# Designing a minibinder for an EVE domain-containing protein

The target is an EVE domain-containing protein from Actinomycetota.

Target sequence: MTRTWVLVASRDHARRGLAEGFVMANHGKRAPVARMSVGDRVLIYSPTTTYPKGEPLRAITFAGEVTGEGPEPSTVIEGGWRRAAALREVEPIPLAEVKDHLPTSRIRFGFFELPDDDAAAIWRLLPS

Starting binder sequence: MSEEDRRQFIRMVRDNFEGNITLSQLQRIVDAYERLVAANPDFLIDTAAFIEGWKKRILAENAQ

In silico complex, binder last:
Amino acid sequence: MTRTWVLVASRDHARRGLAEGFVMANHGKRAPVARMSVGDRVLIYSPTTTYPKGEPLRAITFAGEVTGEGPEPSTVIEGGWRRAAALREVEPIPLAEVKDHLPTSRIRFGFFELPDDDAAAIWRLLPS
Amino acid sequence: MSEEDRRQFIRMVRDNFEGNITLSQLQRIVDAYERLVAANPDFLIDTAAFIEGWKKRILAENAQ
Repeated sequence: MTRTWVLVASRDHARRGLAEGFVMANHGKRAPVARMSVGDRVLIYSPTTTYPKGEPLRAITFAGEVTGEGPEPSTVIEGGWRRAAALREVEPIPLAEVKDHLPTSRIRFGFFELPDDDAAAIWRLLPS
Repeated sequence: MSEEDRRQFIRMVRDNFEGNITLSQLQRIVDAYERLVAANPDFLIDTAAFIEGWKKRILAENAQ
């Protein structure tokens, strides 16, 4: 059964993940990326353009698919964990357009599973 | 905070501590988080950083 995950990352960090073929969650924690399965979908929500400081963005900026079979050591954070994934950058979808599907209480966790109906609603907004 | 959000938070805390946390310590962290969220209903709190700060605090307490 394919699940959809929302991950929080600044746009610049997500662009590195696009370039190098990975996602990370919660500053490189293992448990979030260990919960994923190959073929799961990912959506990246970017609160800012850069981390830790940058211009507010508050938008979905990337979509993708998990390709790795398990967590692997990160090349970005010593002692951190990543998951192989194929990402694509999308025209930013402002949080205001999808707020009914992405409540602040969940975004605060930096990583969460999106119910299928919410995932379908957001995925329809993505370019082909 | 909803029951679902509380369960997610507790799971996240336990994962970070790798199960090495007492019920009393867990309750302290949950109470602190609920107060933070209640005081900041519209702001995007970095929950992972919050938990990491508590992990450092508890490790320091245990070392004394």

All structures and outcomes here are computed predictions, and none has been confirmed by experiment.

## The helices and the loop before helix 3

Problem: The starting binder is our first reference. Its D5, in helix 1, hydrogen-bonds to target S105, forms a salt bridge with R106 and touches F109, while its loop residue I45 rests on target R108. What do D5W and I45E do together?

Solution: Predicted binding is far weaker. The variant cannot be placed reliably on the target. Losing D5's polar contacts may contribute, but neither mutation can be blamed alone.

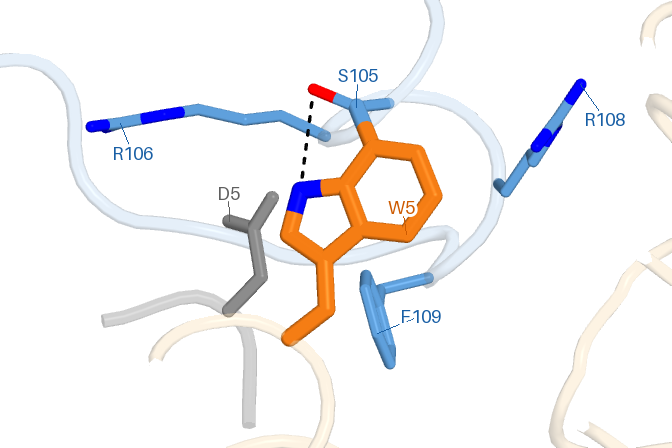
D5W with target S105, R106, R108 and F109, showing the old side chain in gray, the new one in orange and target residues in blue. The close-ups each come from a single predicted structure, whose polar contacts are dashed; a bond that most other predictions lack is treated as absent in the text.

Problem: Binder E52, in helix 3, forms a salt bridge with target K29. How does E52R fare?

Solution: It comes out far behind in the prediction, with no dependable bound arrangement. The reversed charge probably turns attraction to the lysine into repulsion.

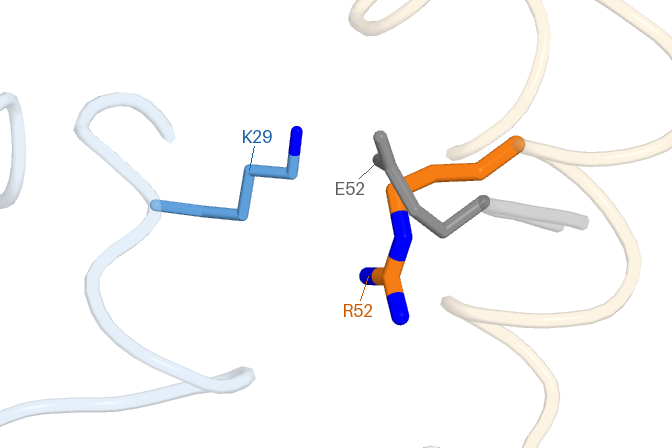
E52R with target K29.

Problem: In the binder's loop, F43 hydrogen-bonds to target R108 through its backbone. What follows from F43W?

Solution: Predicted binding is about the same, so the reference stays. W43 makes the same bond, which presumably depends little on the ring attached.

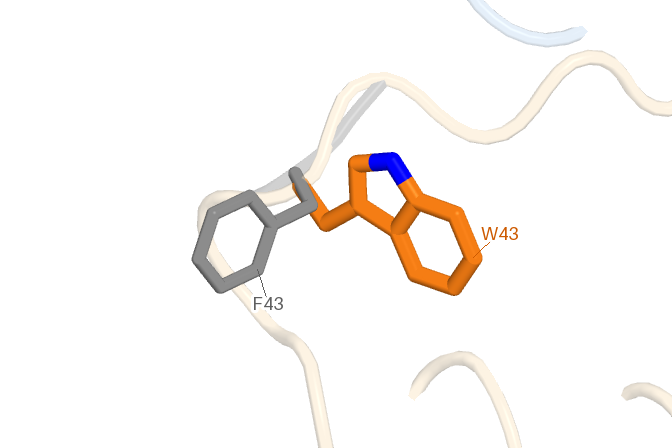
F43W, with no target residue near enough to be drawn.

Problem: Binder A48, in helix 3, sits against target N26. What happens with A48K?

Solution: The variant is much less likely to bind, by the model, and its position on the target is uncertain. A long, positive side chain may fit poorly here, especially with target K29 nearby.

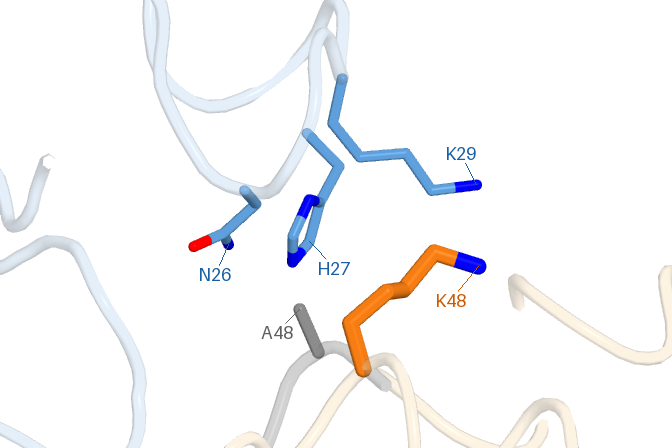
A48K with target N26, H27 and K29.

Problem: The next binder residue, A49, has no consistent contact with the target. What does A49L do?

Solution: It outperforms the reference in silico by a wide margin and becomes the new reference. L49 lies against target H27, suggesting that leucine covers a ring surface that alanine cannot reach.

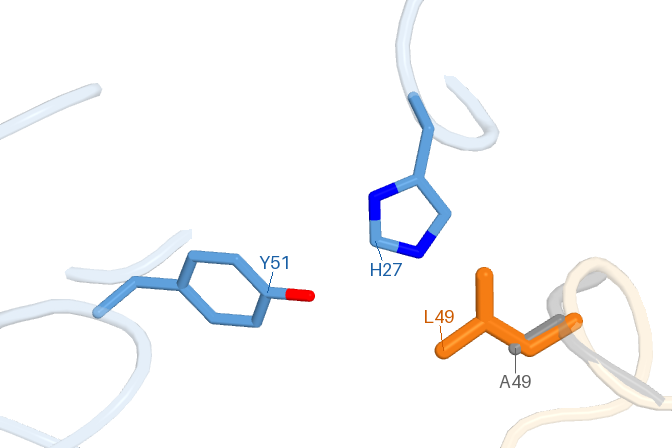
A49L with target H27 and Y51.

Problem: Binder D5 contacts target S105, R106 and F109, and binder E52 pairs with target K29. What if D5E and E52R are combined?

Solution: Predicted binding is weaker. E5 keeps the S105 bond and touches R106 and F109, but its salt bridge moves to target R108. That arginine gains a hydrogen bond from binder Y33 and loses those to the backbone of binder N40 and P41. R52 has no stable partner, and binder R11 no longer rests on target R35. Either the lost K29 pairing or the rearrangement could be responsible.

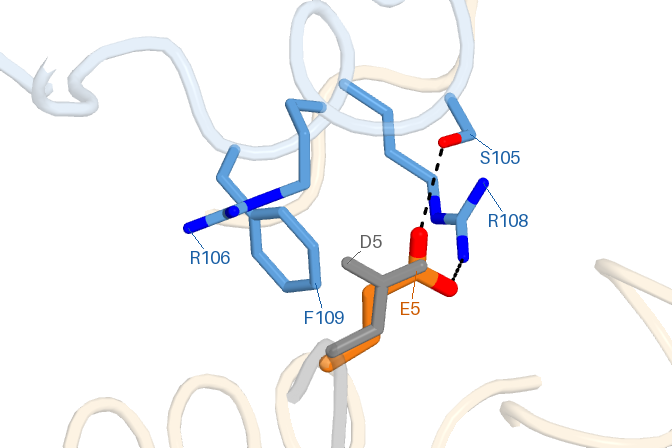
D5E with target S105, R106, R108 and F109.

## Around target R108

Problem: In binder helix 2, Y33 grazes target R108 and F109, and V37 lies against R108. How do Y33E and V37D fare together?

Solution: The variant underperforms heavily in silico. Both acids form salt bridges with R108, and binder D46 settles against target H27, but the backbone of binder N40, P41 and F43 loses its bonds to R108. The new charges may draw the arginine away from the loop.

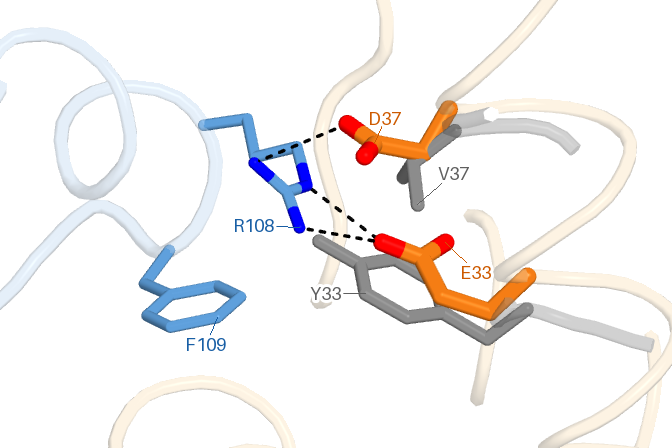
Y33E and V37D with target R108 and F109.

Problem: Binder F43 meets target R108 through its backbone. What does an acid do here, in F43E?

Solution: The prediction comes out about level, and the reference is kept. The backbone bond persists, as with tryptophan, so the side chain seems to matter little.

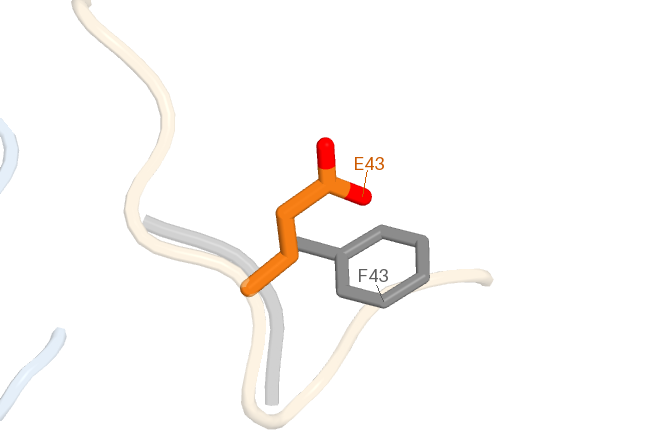
F43E, with no target residue close enough to appear.

Problem: Binder Y33 makes only glancing contact with target R108 and F109. What is the effect of Y33L?

Solution: Predicted binding is much weaker. L33 has no lasting target contact, and although binder T47 now leans on R108, the backbone bonds from N40, P41 and F43 disappear again. Tyrosine may help hold the arginine and loop in register, a role its light contact would conceal.

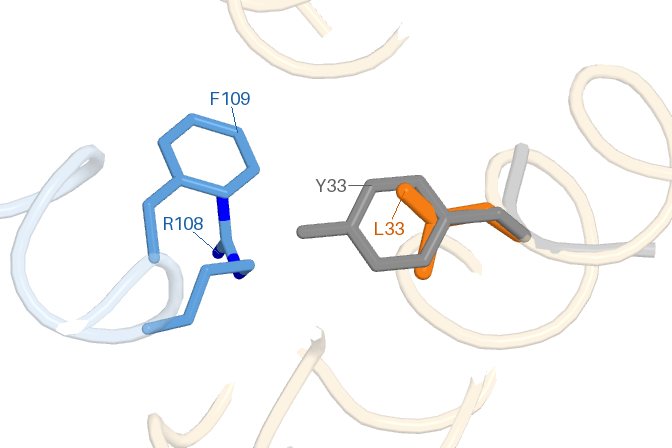
Y33L with target R108 and F109.

## Along binder helix 1

Problem: Binder M12 rests against the ring of target F109. How does M12L compare?

Solution: It falls far behind in the prediction. L12 still touches F109, while binder D5 no longer does. That small change hardly explains so large an effect, though branched leucine may fit the ring less well than flexible methionine.

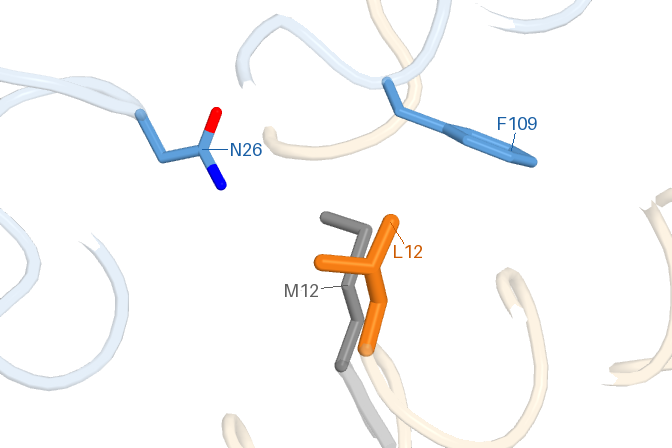
M12L with target N26 and F109.

Problem: Binder E4 forms a salt bridge with target R106, and binder N16 only brushes target K29 in this reference. What comes of E4R with N16D?

Solution: The variant is more likely to bind, by the model, and both mutations join A49L in the reference. D16 forms a salt bridge with K29, while R4 puts a positive charge near R106. The new pairing plausibly outweighs the lost one, although neither mutation is tested alone.

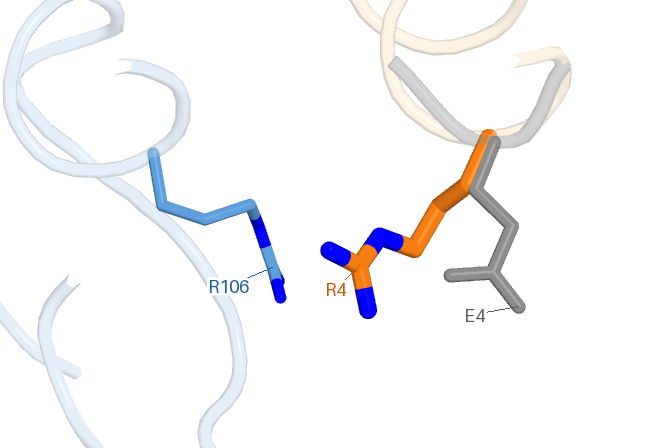
E4R with target R106.

Problem: Binder D5 now hydrogen-bonds to target S105 and touches F109. What about D5L?

Solution: Predicted binding drops sharply. L5 only skims S105, R106 and F109. Leucine is similar in shape to aspartate, but its side chain cannot hydrogen-bond, which likely explains the loss.

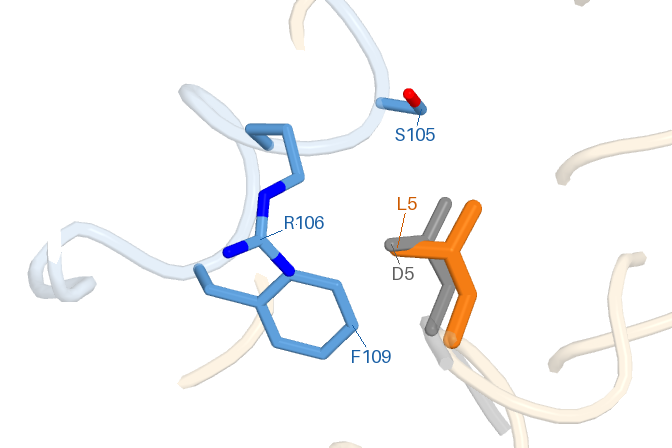
D5L with target S105, R106 and F109.

Problem: Binder D15 lies against target A31. Where does D15L leave the design?

Solution: It comes out behind in the prediction. L15 scarcely reaches A31, and binder L44 loses contact with target P47. The contacts give no clear reason, but facing an alanine is apparently not enough to favor leucine.

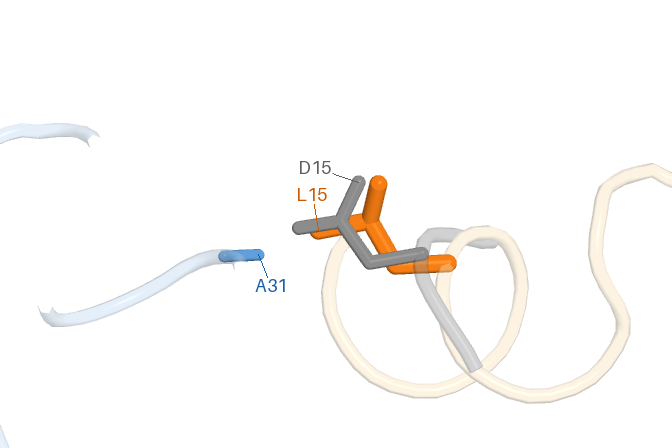
D15L with target A31.

Problem: Binder R4 sits near target R106, which is also positive. What does R4G change?

Solution: The two perform about equally in silico, so R4 stays. G4 hardly contacts R106. The arginine seems dispensable, which points toward N16D as the source of the earlier gain without proving it.

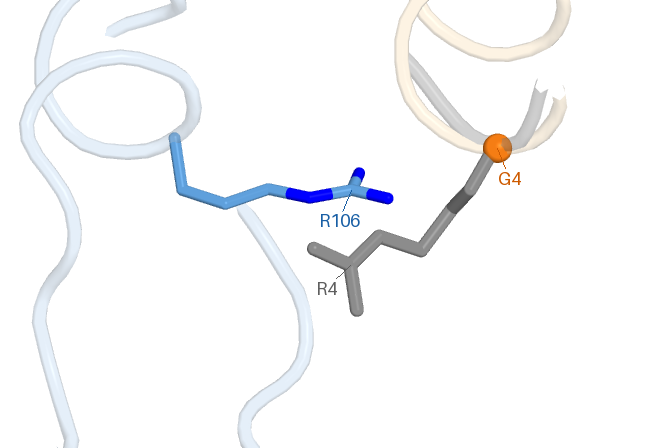
R4G with target R106.

Problem: Binder F9 presses against target F109. How does F9M turn out?

Solution: Predicted binding is stronger, and this variant becomes the reference. M9 touches the same residue, so the contacts alone do not explain the gain. A flexible chain may mold to F109 better than a rigid ring.

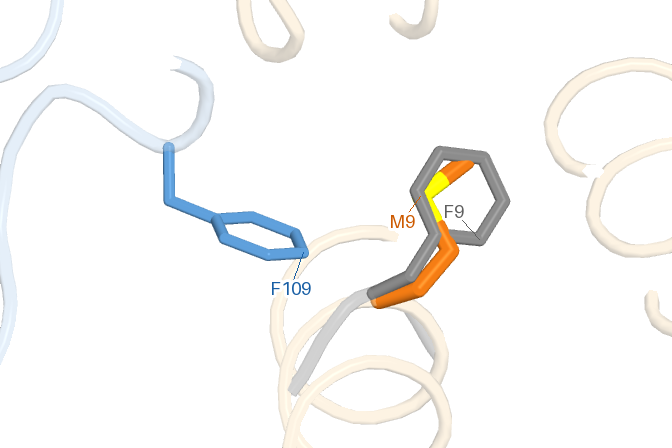
F9M with target F109.

Problem: Binder Q8 touches target F109 and hydrogen-bonds to R106 and the backbone of F111. What results from Q8E?

Solution: The variant underperforms in silico. E8 stays on F109 and gains a salt bridge with target R35, but the hydrogen bonds are gone. Glutamine's amide can both donate and accept, which probably suits this site better than a carboxylate that only accepts.

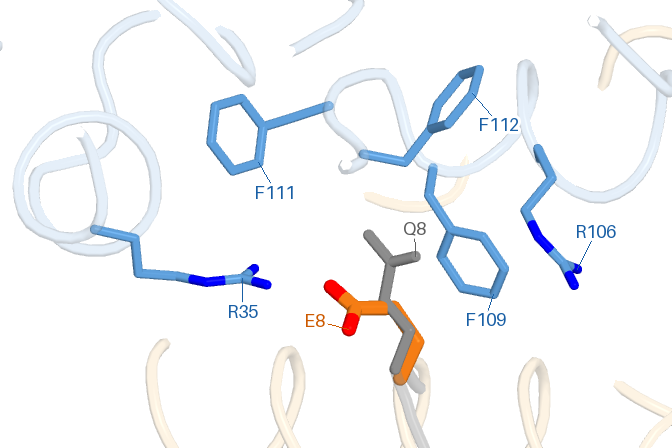
Q8E with target R35, R106, F109, F111 and F112.

Problem: Take the same Q8, with its contacts to target R106, F109 and F111. What does Q8F do?

Solution: By the model, the variant is far less likely to bind. F8 nestles against target F109, F111 and F112, and binder Y33 closes on F109. The extra nonpolar contact apparently cannot replace the hydrogen bonds that both Q8 mutations remove.

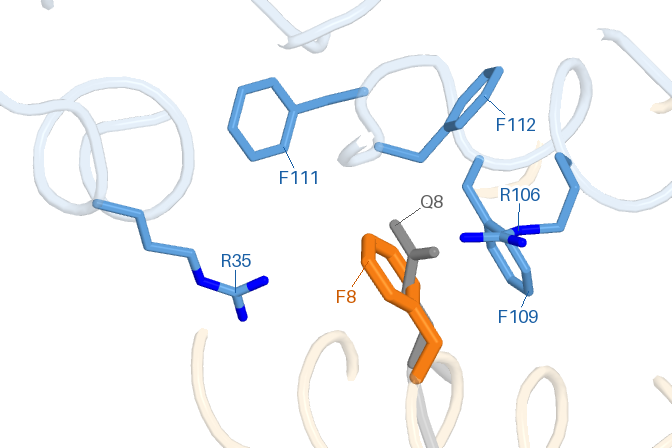
Q8F with target R35, R106, F109, F111 and F112.

## Where helix 2 meets the loop

Problem: Binder V37 lies alongside target R108. What happens with V37D alone, leaving Y33 in place?

Solution: Predicted binding is far weaker. D37 forms a salt bridge with R108, but binder N40 loses its backbone bond to that arginine, and binder L44 comes away from target I107 and R108. As in the double mutation, an acid here seems to compete with the loop.

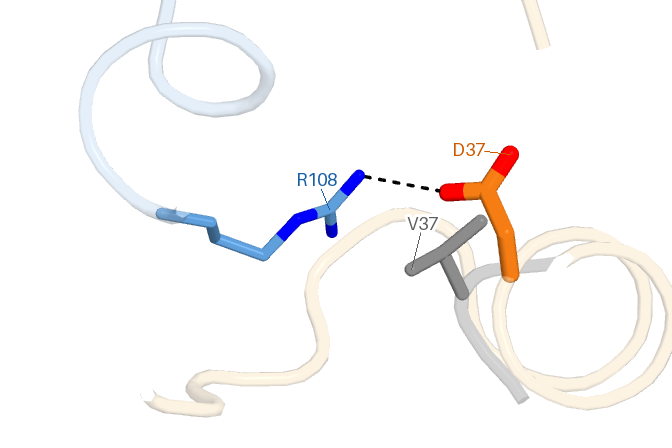
V37D with target R108.

## The whole interface

The best design carries E4R, F9M, N16D and A49L. It comes out far ahead of the start in the prediction, and its interface is modelled with confidence.

Its sequence: MSERDRRQMIRMVRDDFEGNITLSQLQRIVDAYERLVAANPDFLIDTALFIEGWKKRILAENAQ

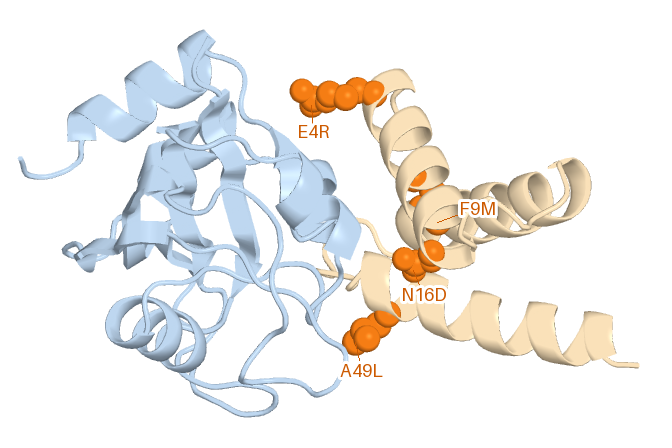
The whole final complex, with the target in pale blue, the binder in pale orange and side chains that differ from the start as orange spheres.

The predictions favor a binder built around target R108 and F109. R108 is held by the backbone of binder N40, P41, F43 and T47, with nonpolar V37, L44 and I45 alongside and Y33 as a likely support. Position 43 accepts an aromatic or an acidic side chain. Against F109, methionine is preferred to phenylalanine at binder position 9 and to leucine at 12.

Around this center, the predictions favor specific polar partners: binder D5 for target S105 and R106, and binder Q8 for target R106 and the F111 backbone. Target K29 appears best served by acids at binder positions 16 and 52. Nearby, the preferred binder residues are a small alanine at 48 against target N26, a leucine at 49 against H27 and an aspartate at 15 against A31.

The predictions argue against positive charges at binder positions 48 and 52, and against hydrophobic replacements at 5, 8 and 15. They also disfavor replacing Y33 or placing an acid at 37, since every variant that gains a salt bridge to R108 at the expense of the loop's backbone bonds has weaker predicted binding.